The target was the AraC family ligand binding domain-containing protein from Alphaproteobacteria, possibly one domain of it.

Target sequence: MSAIRRVRSSERVFSQIGGPPGTITVSRDVSTKESQSFGVSVGLFENCDMEWTVLYDEYMYILEGTLSLETREGTFDLEPGDGIWLPDGTWMVYRAEFARAVIVVEPVNWREIHGYE

Starting binder: NEFEEFLELIEEIIEELDGSEGAGDPAYRKLRKNLEALAEFYMQQYERVMEKMAKNPDDPKKQERLEKRLERVLHQLKNSFRRIMEQAAQRMAQ

Structure prediction before any mutation:
Amino acid sequence: MSAIRRVRSSERVFSQIGGPPGTITVSRDVSTKESQSFGVSVGLFENCDMEWTVLYDEYMYILEGTLSLETREGTFDLEPGDGIWLPDGTWMVYRAEFARAVIVVEPVNWREIHGYE
Amino acid sequence: NEFEEFLELIEEIIEELDGSEGAGDPAYRKLRKNLEALAEFYMQQYERVMEKMAKNPDDPKKQERLEKRLERVLHQLKNSFRRIMEQAAQRMAQ
């Protein structure tokens, strides 16, 4: 039997995963504690300019602010309500003055696979 | 090792900024703040990996994964450093 778990916005605790310059912080709503497939986080992007190549498949959905993703296929400016699919291995640069986004990744245990825990 | 050497370089740059004629300049203060945050964040990442390696000395698969993490973290550190320095150069040119 699966256990349903609500995550209240006020209960989130954010941990830094990137920056400087600026910061990228995340709070994981669905982790290896709940899922064997995908993970879900809320991300805060603040004055950031960070290069990253994803080690997982990623979908991002913008809740607030504007997030710019430079990629080898072009630069995508994402506004609230926009979503983007970023397959495993995609190189990008995250840029934002401020953005809040839902981040979905697969596999949820990518950190264990790649030595990030 | 290369990670520790790069962090030492960052600390040396911070010391030079503190002793420079421009120490009160907003662009220098921003650069210094970014470099301090960079060193602090990546020192934490480095220390966390080293702790995990010491706790798992007899697990060669885990040692290999942690070594690959160190390589990726070093790459991130260098890239972030480059971006910080590029932004600082642009500010000082204005």

The structures and binding outcomes described here were all computed, not measured, and only experiments could confirm them.

The first round combined Asn34→Gln/Phe41→Ala, both on the binder's helix 2. Asn34 had only grazed the target's Pro20 and Pro21, while Phe41 had lain against the target's Gln16, Ile17 and Gly18. Should the binder carry Asn34→Gln/Phe41→Ala, its affinity for the target was predicted to fall sharply, so the starting design was kept. Neither new side chain could be placed with confidence. Alanine is far smaller than phenylalanine and probably left that strand poorly covered.

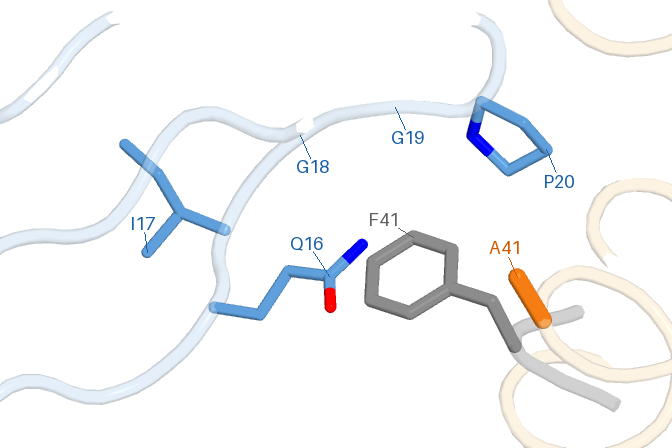
Close-up of Phe41→Ala near target residues Gln16, Ile17, Gly18, Gly19 and Pro20, with the old side chain gray, the new one orange and the target's residues blue. Throughout, dashed lines are the polar contacts of just the one model drawn; a bond that most other predictions lack is treated as absent in the text.

The second round took the starting design and made Arg48→Asn/Gln76→Phe. Arg48, on helix 2, had touched the target's Glu117 lightly; Gln76, on helix 3, had rested on the target's Trp52. As long as Arg48→Asn/Gln76→Phe was included, the binder was predicted to underperform the best design so far, and the pair was dropped. The model gave no trustworthy position for either residue. Phenylalanine's lack of a polar group may have counted against it, but the two effects cannot be separated.

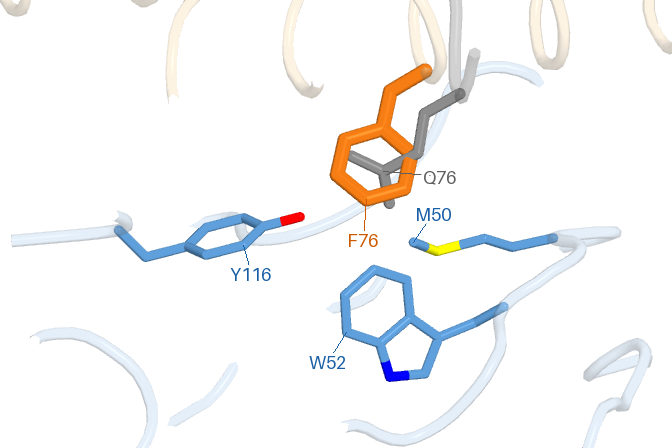
Close-up of Gln76→Phe near target residues Met50, Trp52 and Tyr116.

The third round, again on the starting design, joined two helix 3 substitutions, Leu66→Ile/Ile84→Asn. Leu66 had made slight contact with the target's Gly115, and Ile84 had sat against the target's Pro20 and Pro21. Predicted affinity annotation (Leu66→Ile/Ile84→Asn): decline from the best design so far, which was retained. Neither replacement had a reliable modelled position. Polar asparagine was probably a poor partner for two prolines.

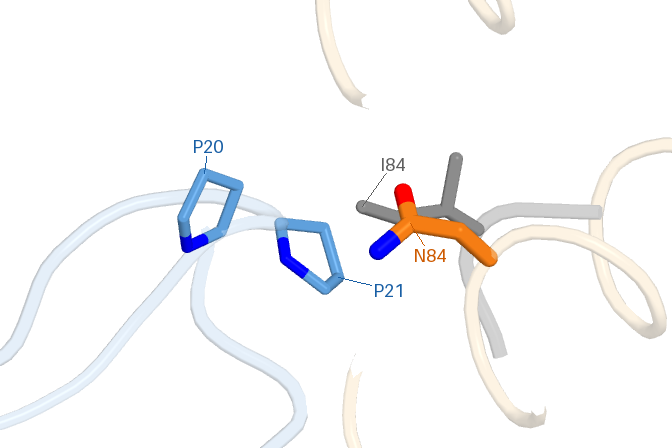
Close-up of Ile84→Asn near target residues Pro20 and Pro21.

The fourth round made Ser80→Val/Ile84→Val on helix 3 of the starting design. Ser80 had hydrogen-bonded to the backbone of the target's Pro20, and Ile84 had covered Pro20 and Pro21. Given Ser80→Val/Ile84→Val, the variant was expected to fall far short of the best design so far in binding the target, and it was not carried forward. Both valines were placed without confidence. Valine's side chain cannot replace serine's hydrogen bond, which may be part of the cause.

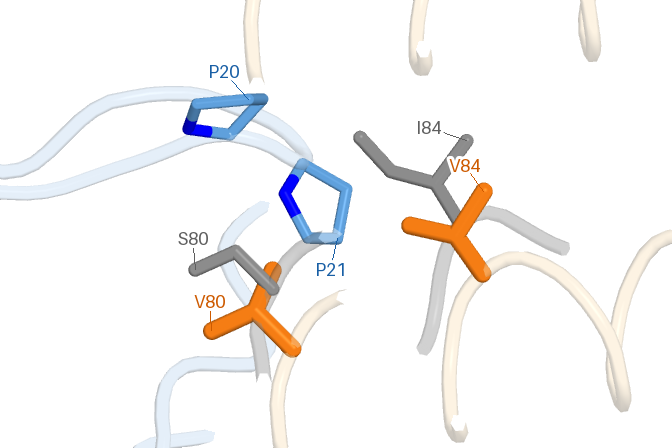
Close-up of Ser80→Val and Ile84→Val near target residues Pro20 and Pro21.

The fifth round tested Lys52→Val/Arg72→Ala on the starting design. Lys52, on helix 2, had contacted the target's Glu117 and formed a salt bridge with it; Arg72, on helix 3, had lain against the target's Leu55. Should the binder carry Lys52→Val/Arg72→Ala, its affinity for the target was predicted to fall, and the starting design stayed in place. Neither new residue kept a steady contact, and the binder's Ile84 lost its hold on Pro21. The shorter side chains probably reached too little of the target.

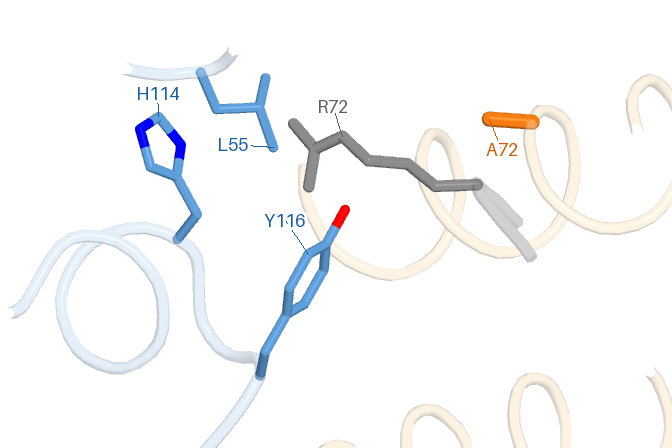
Close-up of Arg72→Ala near target residues Leu55, His114 and Tyr116.

The sixth round made Lys52→Leu/Arg65→Lys on the starting design. Lys52 had the Glu117 contact and salt bridge just described, and Arg65, on helix 3, had skimmed the target's Glu112 to Gly115. As long as Lys52→Leu/Arg65→Lys was included, the binder was predicted to outbind the best design so far, and it became the new best. Leu52 still touched Glu117, without the salt bridge. Lys65 rested on Ile113 and hydrogen-bonded to its backbone, while the binder's Lys62 gained a hydrogen bond to the backbone of Glu117. These new polar contacts may have outweighed the lost charge pair.

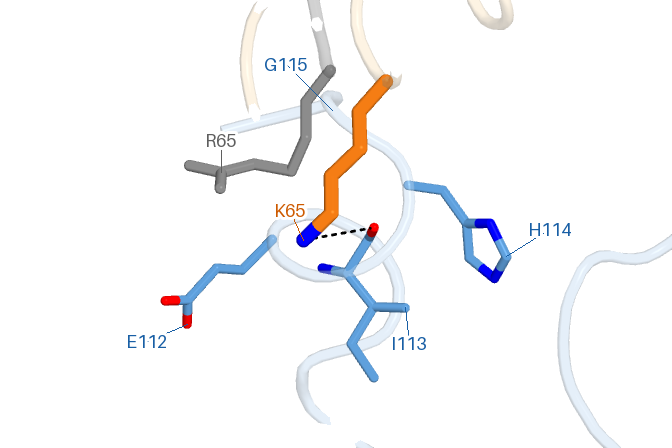
Close-up of Arg65→Lys near target residues Glu112, Ile113, His114 and Gly115.

The seventh round built on that design with Arg72→Asn/Gln87→Glu, both on helix 3. Arg72 had lain on the target's Leu55 and hydrogen-bonded to the backbone of His114; Gln87 had rested on Pro21. Predicted affinity annotation (Arg72→Asn/Gln87→Glu): steep decline from the best design so far, which was left unchanged. Asn72 only brushed the target's Tyr116, and Glu87 had no lasting contact. Asparagine was probably too short to stand in for arginine, though Glu87 may share the blame.

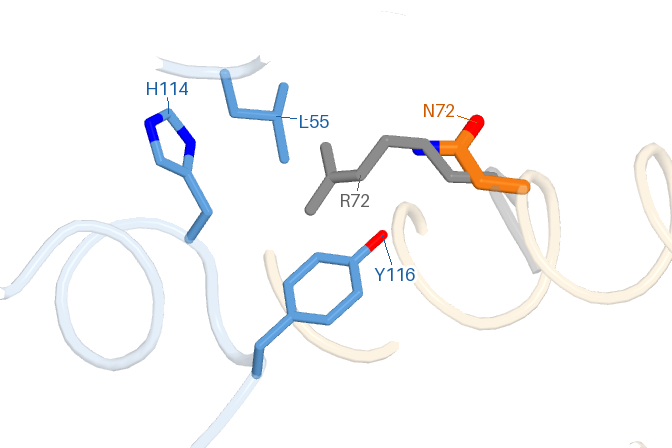
Close-up of Arg72→Asn near target residues Leu55, His114 and Tyr116.

The eighth round applied Arg69→Ala/Gln87→Lys to the round-six design. Arg69, on helix 3, had touched Tyr116 and hydrogen-bonded to the backbone of Gly115; Gln87 had rested on Pro21. Given Arg69→Ala/Gln87→Lys, the variant was expected to equal the best design so far in binding the target, and it was not adopted. Ala69 lay against Gly115 and Tyr116, and Lys87 formed a salt bridge with the target's Asp49, but the binder's Lys65 lost its packing on Ile113. The opposite-charge pairing perhaps offset what was lost.

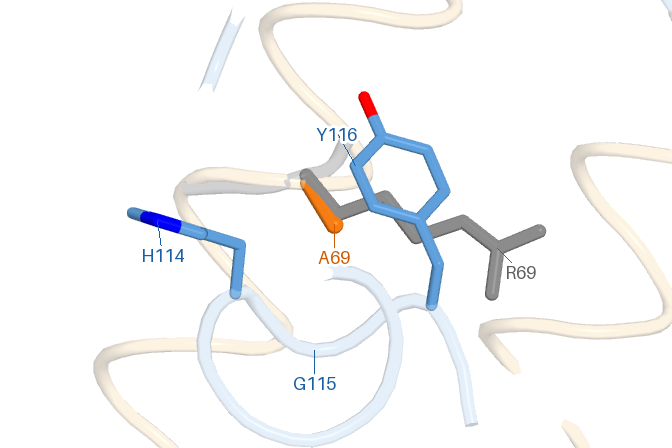
Close-up of Arg69→Ala near target residues His114, Gly115 and Tyr116.

The ninth round put Phe41→Leu/Ile84→Val into the round-six design. Phe41 had covered Gln16, Ile17 and Gly18, and Ile84 had covered Pro20 and Pro21. Should the binder carry Phe41→Leu/Ile84→Val, its affinity for the target was predicted to drop heavily, and the substitutions were discarded. Leu41 merely grazed Gly19, whereas Val84 kept both prolines and the binder's Asn34 gained contact with Pro20. The contact loss lay at position 41, where leucine lacks phenylalanine's broad aromatic ring.

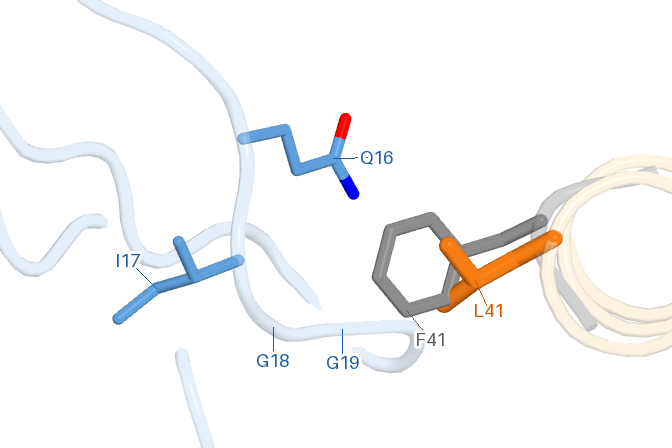
Close-up of Phe41→Leu near target residues Gln16, Ile17, Gly18 and Gly19.

The tenth round made Ala37→Tyr/Gln76→Arg on the round-six design. Ala37, on helix 2, had sat against Pro20, and Gln76 against Trp52. As long as Ala37→Tyr/Gln76→Arg was included, the binder was predicted to underperform the best design so far by a wide margin, and the pair was rejected. Neither residue had a dependable position. Tyrosine is much larger than alanine and may have crowded Pro20, but this round alone could not assign the cause.

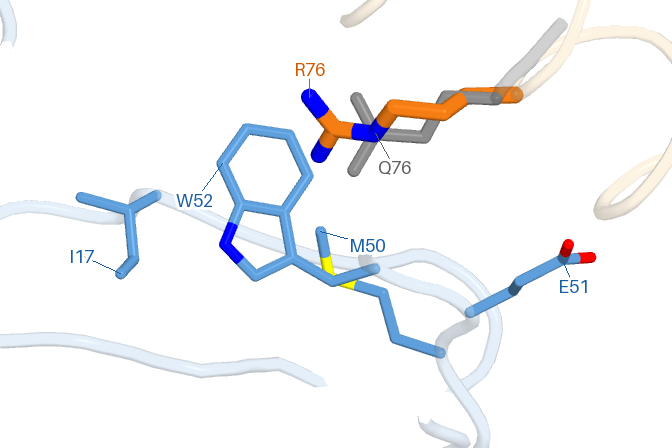
Close-up of Gln76→Arg near target residues Ile17, Met50, Glu51 and Trp52.

The eleventh round introduced Leu66→His/Asn79→Ser on helix 3 of the round-six design. Leu66 had rested on Gly115, and Asn79 had hydrogen-bonded to the target's Glu51. Predicted affinity annotation (Leu66→His/Asn79→Ser): large improvement over the best design so far, which this variant replaced. His66 kept the Gly115 contact and added a hydrogen bond to its backbone; Ser79 kept its bond to Glu51 and packed closer. The binder's Gln87 gained a hydrogen bond to Asp49, while Lys62 and Arg69 lost theirs to the target's backbone. Histidine's added polarity probably helped, but the pair shares the credit.

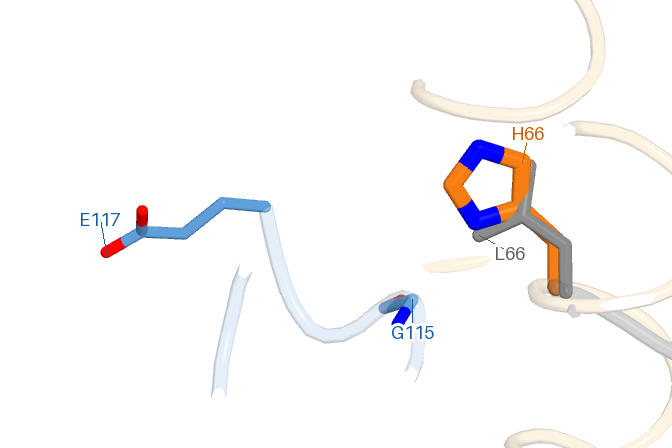
Close-up of Leu66→His near target residues Gly115 and Glu117.

The twelfth round made Ala37→Gly/Lys65→Arg on the new best. Ala37 had touched Pro20, and Lys65 had packed against Ile113. Given Ala37→Gly/Lys65→Arg, the variant was expected to equal the best design so far in binding the target, so nothing was carried forward. Gly37 made only faint contact with Pro20, and Arg65 skimmed Glu112 through Gly115. Both changes were modest, the positive charge at 65 being preserved, which may explain the small effect.

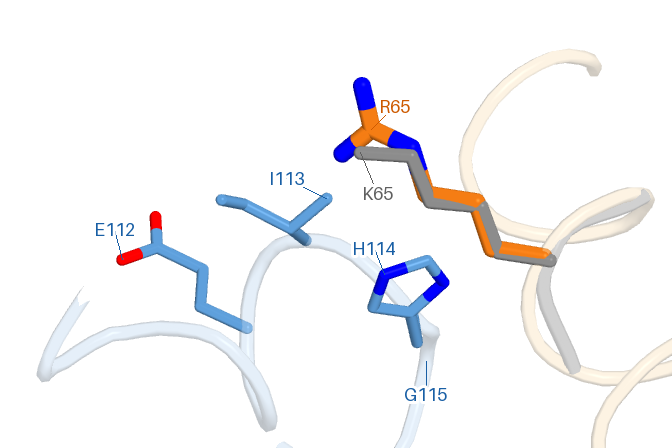
Close-up of Lys65→Arg near target residues Glu112, Ile113, His114 and Gly115.

The thirteenth round tried Ala37→Ile/Ser80→Tyr on the round-eleven design. Ala37 had lain against Pro20, and Ser80 had hydrogen-bonded to that residue's backbone. Should the binder carry Ala37→Ile/Ser80→Tyr, its affinity for the target was predicted to fall greatly, and the best design was unchanged. The model could not settle either side chain. Both are much bulkier than those they replaced and probably did not fit.

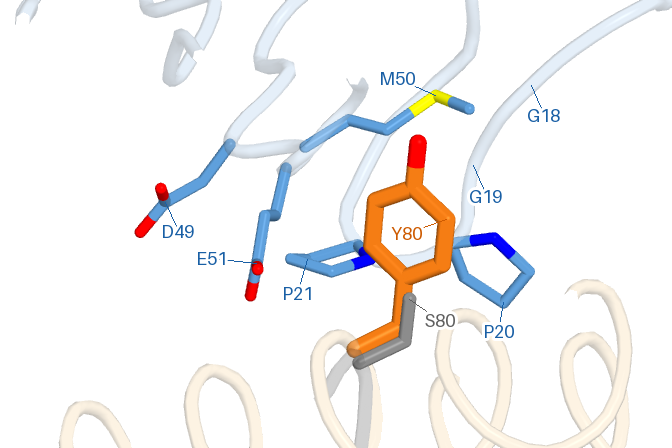
Close-up of Ser80→Tyr, with the variant laid onto the earlier design's pose, near target residues Gly18, Gly19, Pro20, Pro21, Asp49, Met50 and Glu51.

The fourteenth round made Arg69→Ala/Gln76→Arg on the round-eleven design. Arg69 had rested on Gly115 and Tyr116, and Gln76 on Trp52. As long as Arg69→Ala/Gln76→Arg was included, the binder was predicted to outbind the best design so far, and it took that place. Ala69 kept both contacts. Arg76 packed against Met50 and Trp52 and hydrogen-bonded to the backbone of Ile17. Elsewhere on the binder, Arg72 reached Tyr116, Lys65 exchanged its Ile113 packing for a hydrogen bond to the backbone of Glu112, and Ser80 lost its bond to Pro20. Arginine's longer reach was a likely contributor.

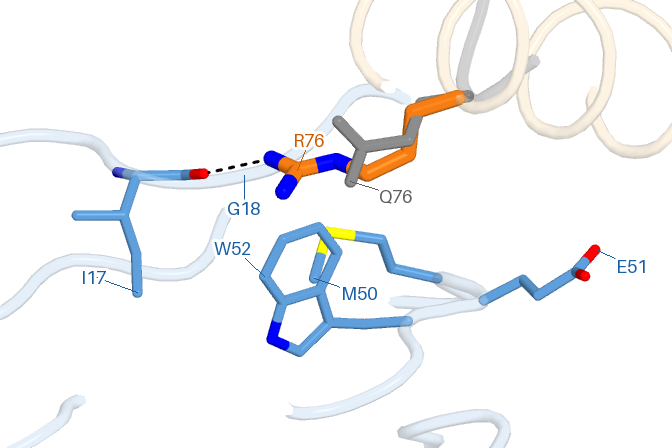
Close-up of Gln76→Arg near target residues Ile17, Gly18, Met50, Glu51 and Trp52.

The fifteenth round made Leu38→Ile/Ile84→Met on the round-fourteen design. Leu38, on helix 2, had touched Pro20, and Ile84 had covered Pro20 and Pro21. Predicted affinity annotation (Leu38→Ile/Ile84→Met): decline from the best design so far, which was kept. Yet both new residues held the same prolines, Asn34 gained contact with Pro20, and Ser80 regained its hydrogen bond there. The contacts do not explain the result.

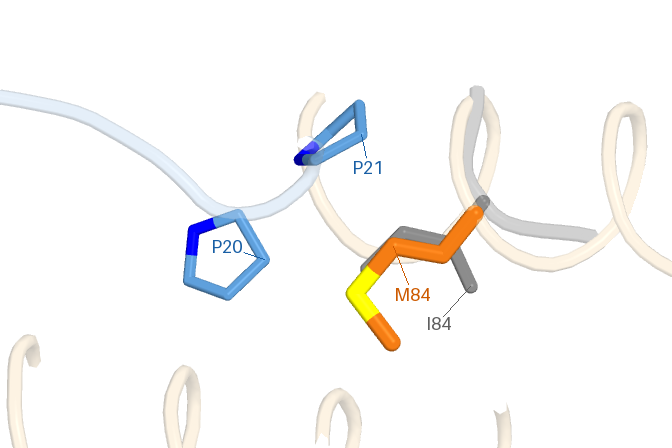
Close-up of Ile84→Met near target residues Pro20 and Pro21.

The sixteenth round made Arg76→Gln/Ile84→Val on the round-fourteen design. Arg76 had contacted Met50, Trp52 and the backbone of Ile17, and Ile84 had covered the two prolines. Given Arg76→Gln/Ile84→Val, the variant was expected to equal the best design so far in binding the target, and it was not adopted. Gln76 stayed on Trp52 and hydrogen-bonded to the backbone of Glu51; Val84 kept both prolines. Asn34 and Ser80 again gained contacts with Pro20. One polar contact at 76 had perhaps made up for another.

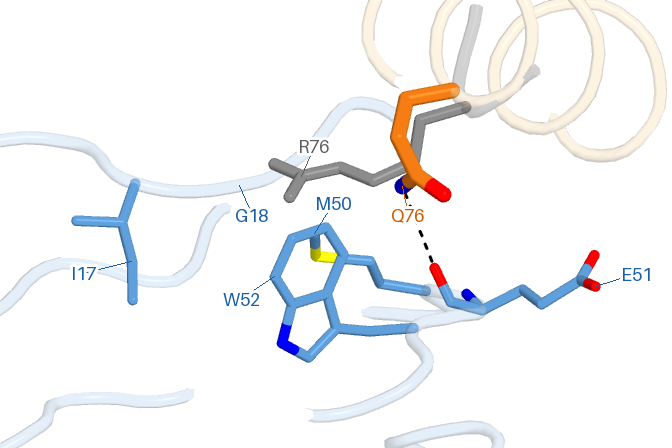
Close-up of Arg76→Gln near target residues Ile17, Gly18, Met50, Glu51 and Trp52.

The best design overall was that of round fourteen, predicted to bind far better than the starting binder. It carried Lys52→Leu/Arg65→Lys/Leu66→His/Arg69→Ala/Gln76→Arg/Asn79→Ser.

Final binder: NEFEEFLELIEEIIEELDGSEGAGDPAYRKLRKNLEALAEFYMQQYERVMELMAKNPDDPKKQEKHEKALERVLHRLKSSFRRIMEQAAQRMAQ

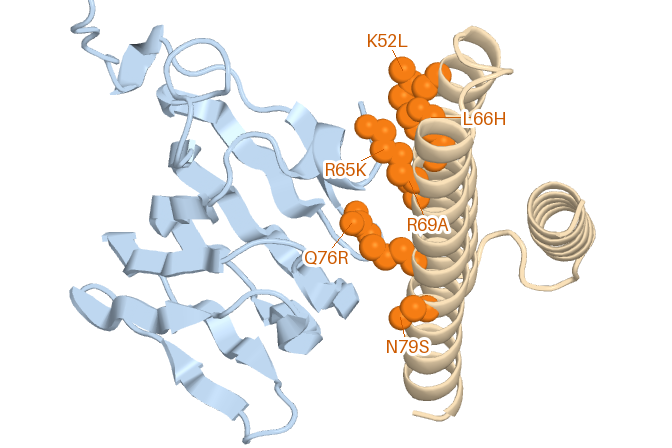
The whole final complex, with the target pale blue, the binder pale orange and the side chains that differ from the start shown as orange spheres.

Taken together, the predictions favored a binder whose helix 2 set Phe41 over the target's Gln16 to Gly18 and a small residue, alanine or glycine, at 37 beside Pro20. Both larger residues tried at 37 came with large predicted losses, though always alongside another substitution. Position 84 called for a compact hydrophobic residue against Pro20 and Pro21: isoleucine served throughout, valine was tolerated in one pairing, and asparagine and methionine appeared only in weaker variants. Serine was the safest choice at 80, although its hydrogen bond was not essential.

Along helix 3, the predictions favored a long, positively charged residue at 65, histidine at 66, arginine at 72 and a polar residue, arginine or glutamine, at 76. Serine at 79 kept contact with Glu51, and alanine sufficed at 69. At 87, glutamine or lysine suited the neighborhood of Asp49, whereas glutamate was doubtful. Leucine was acceptable at 52 even without a salt bridge to Glu117. What the predictions advised against was trimming Phe41, shortening Arg72, or adding bulk at 37 or 80. Because substitutions were made in pairs, most of these preferences remain inferences about single positions.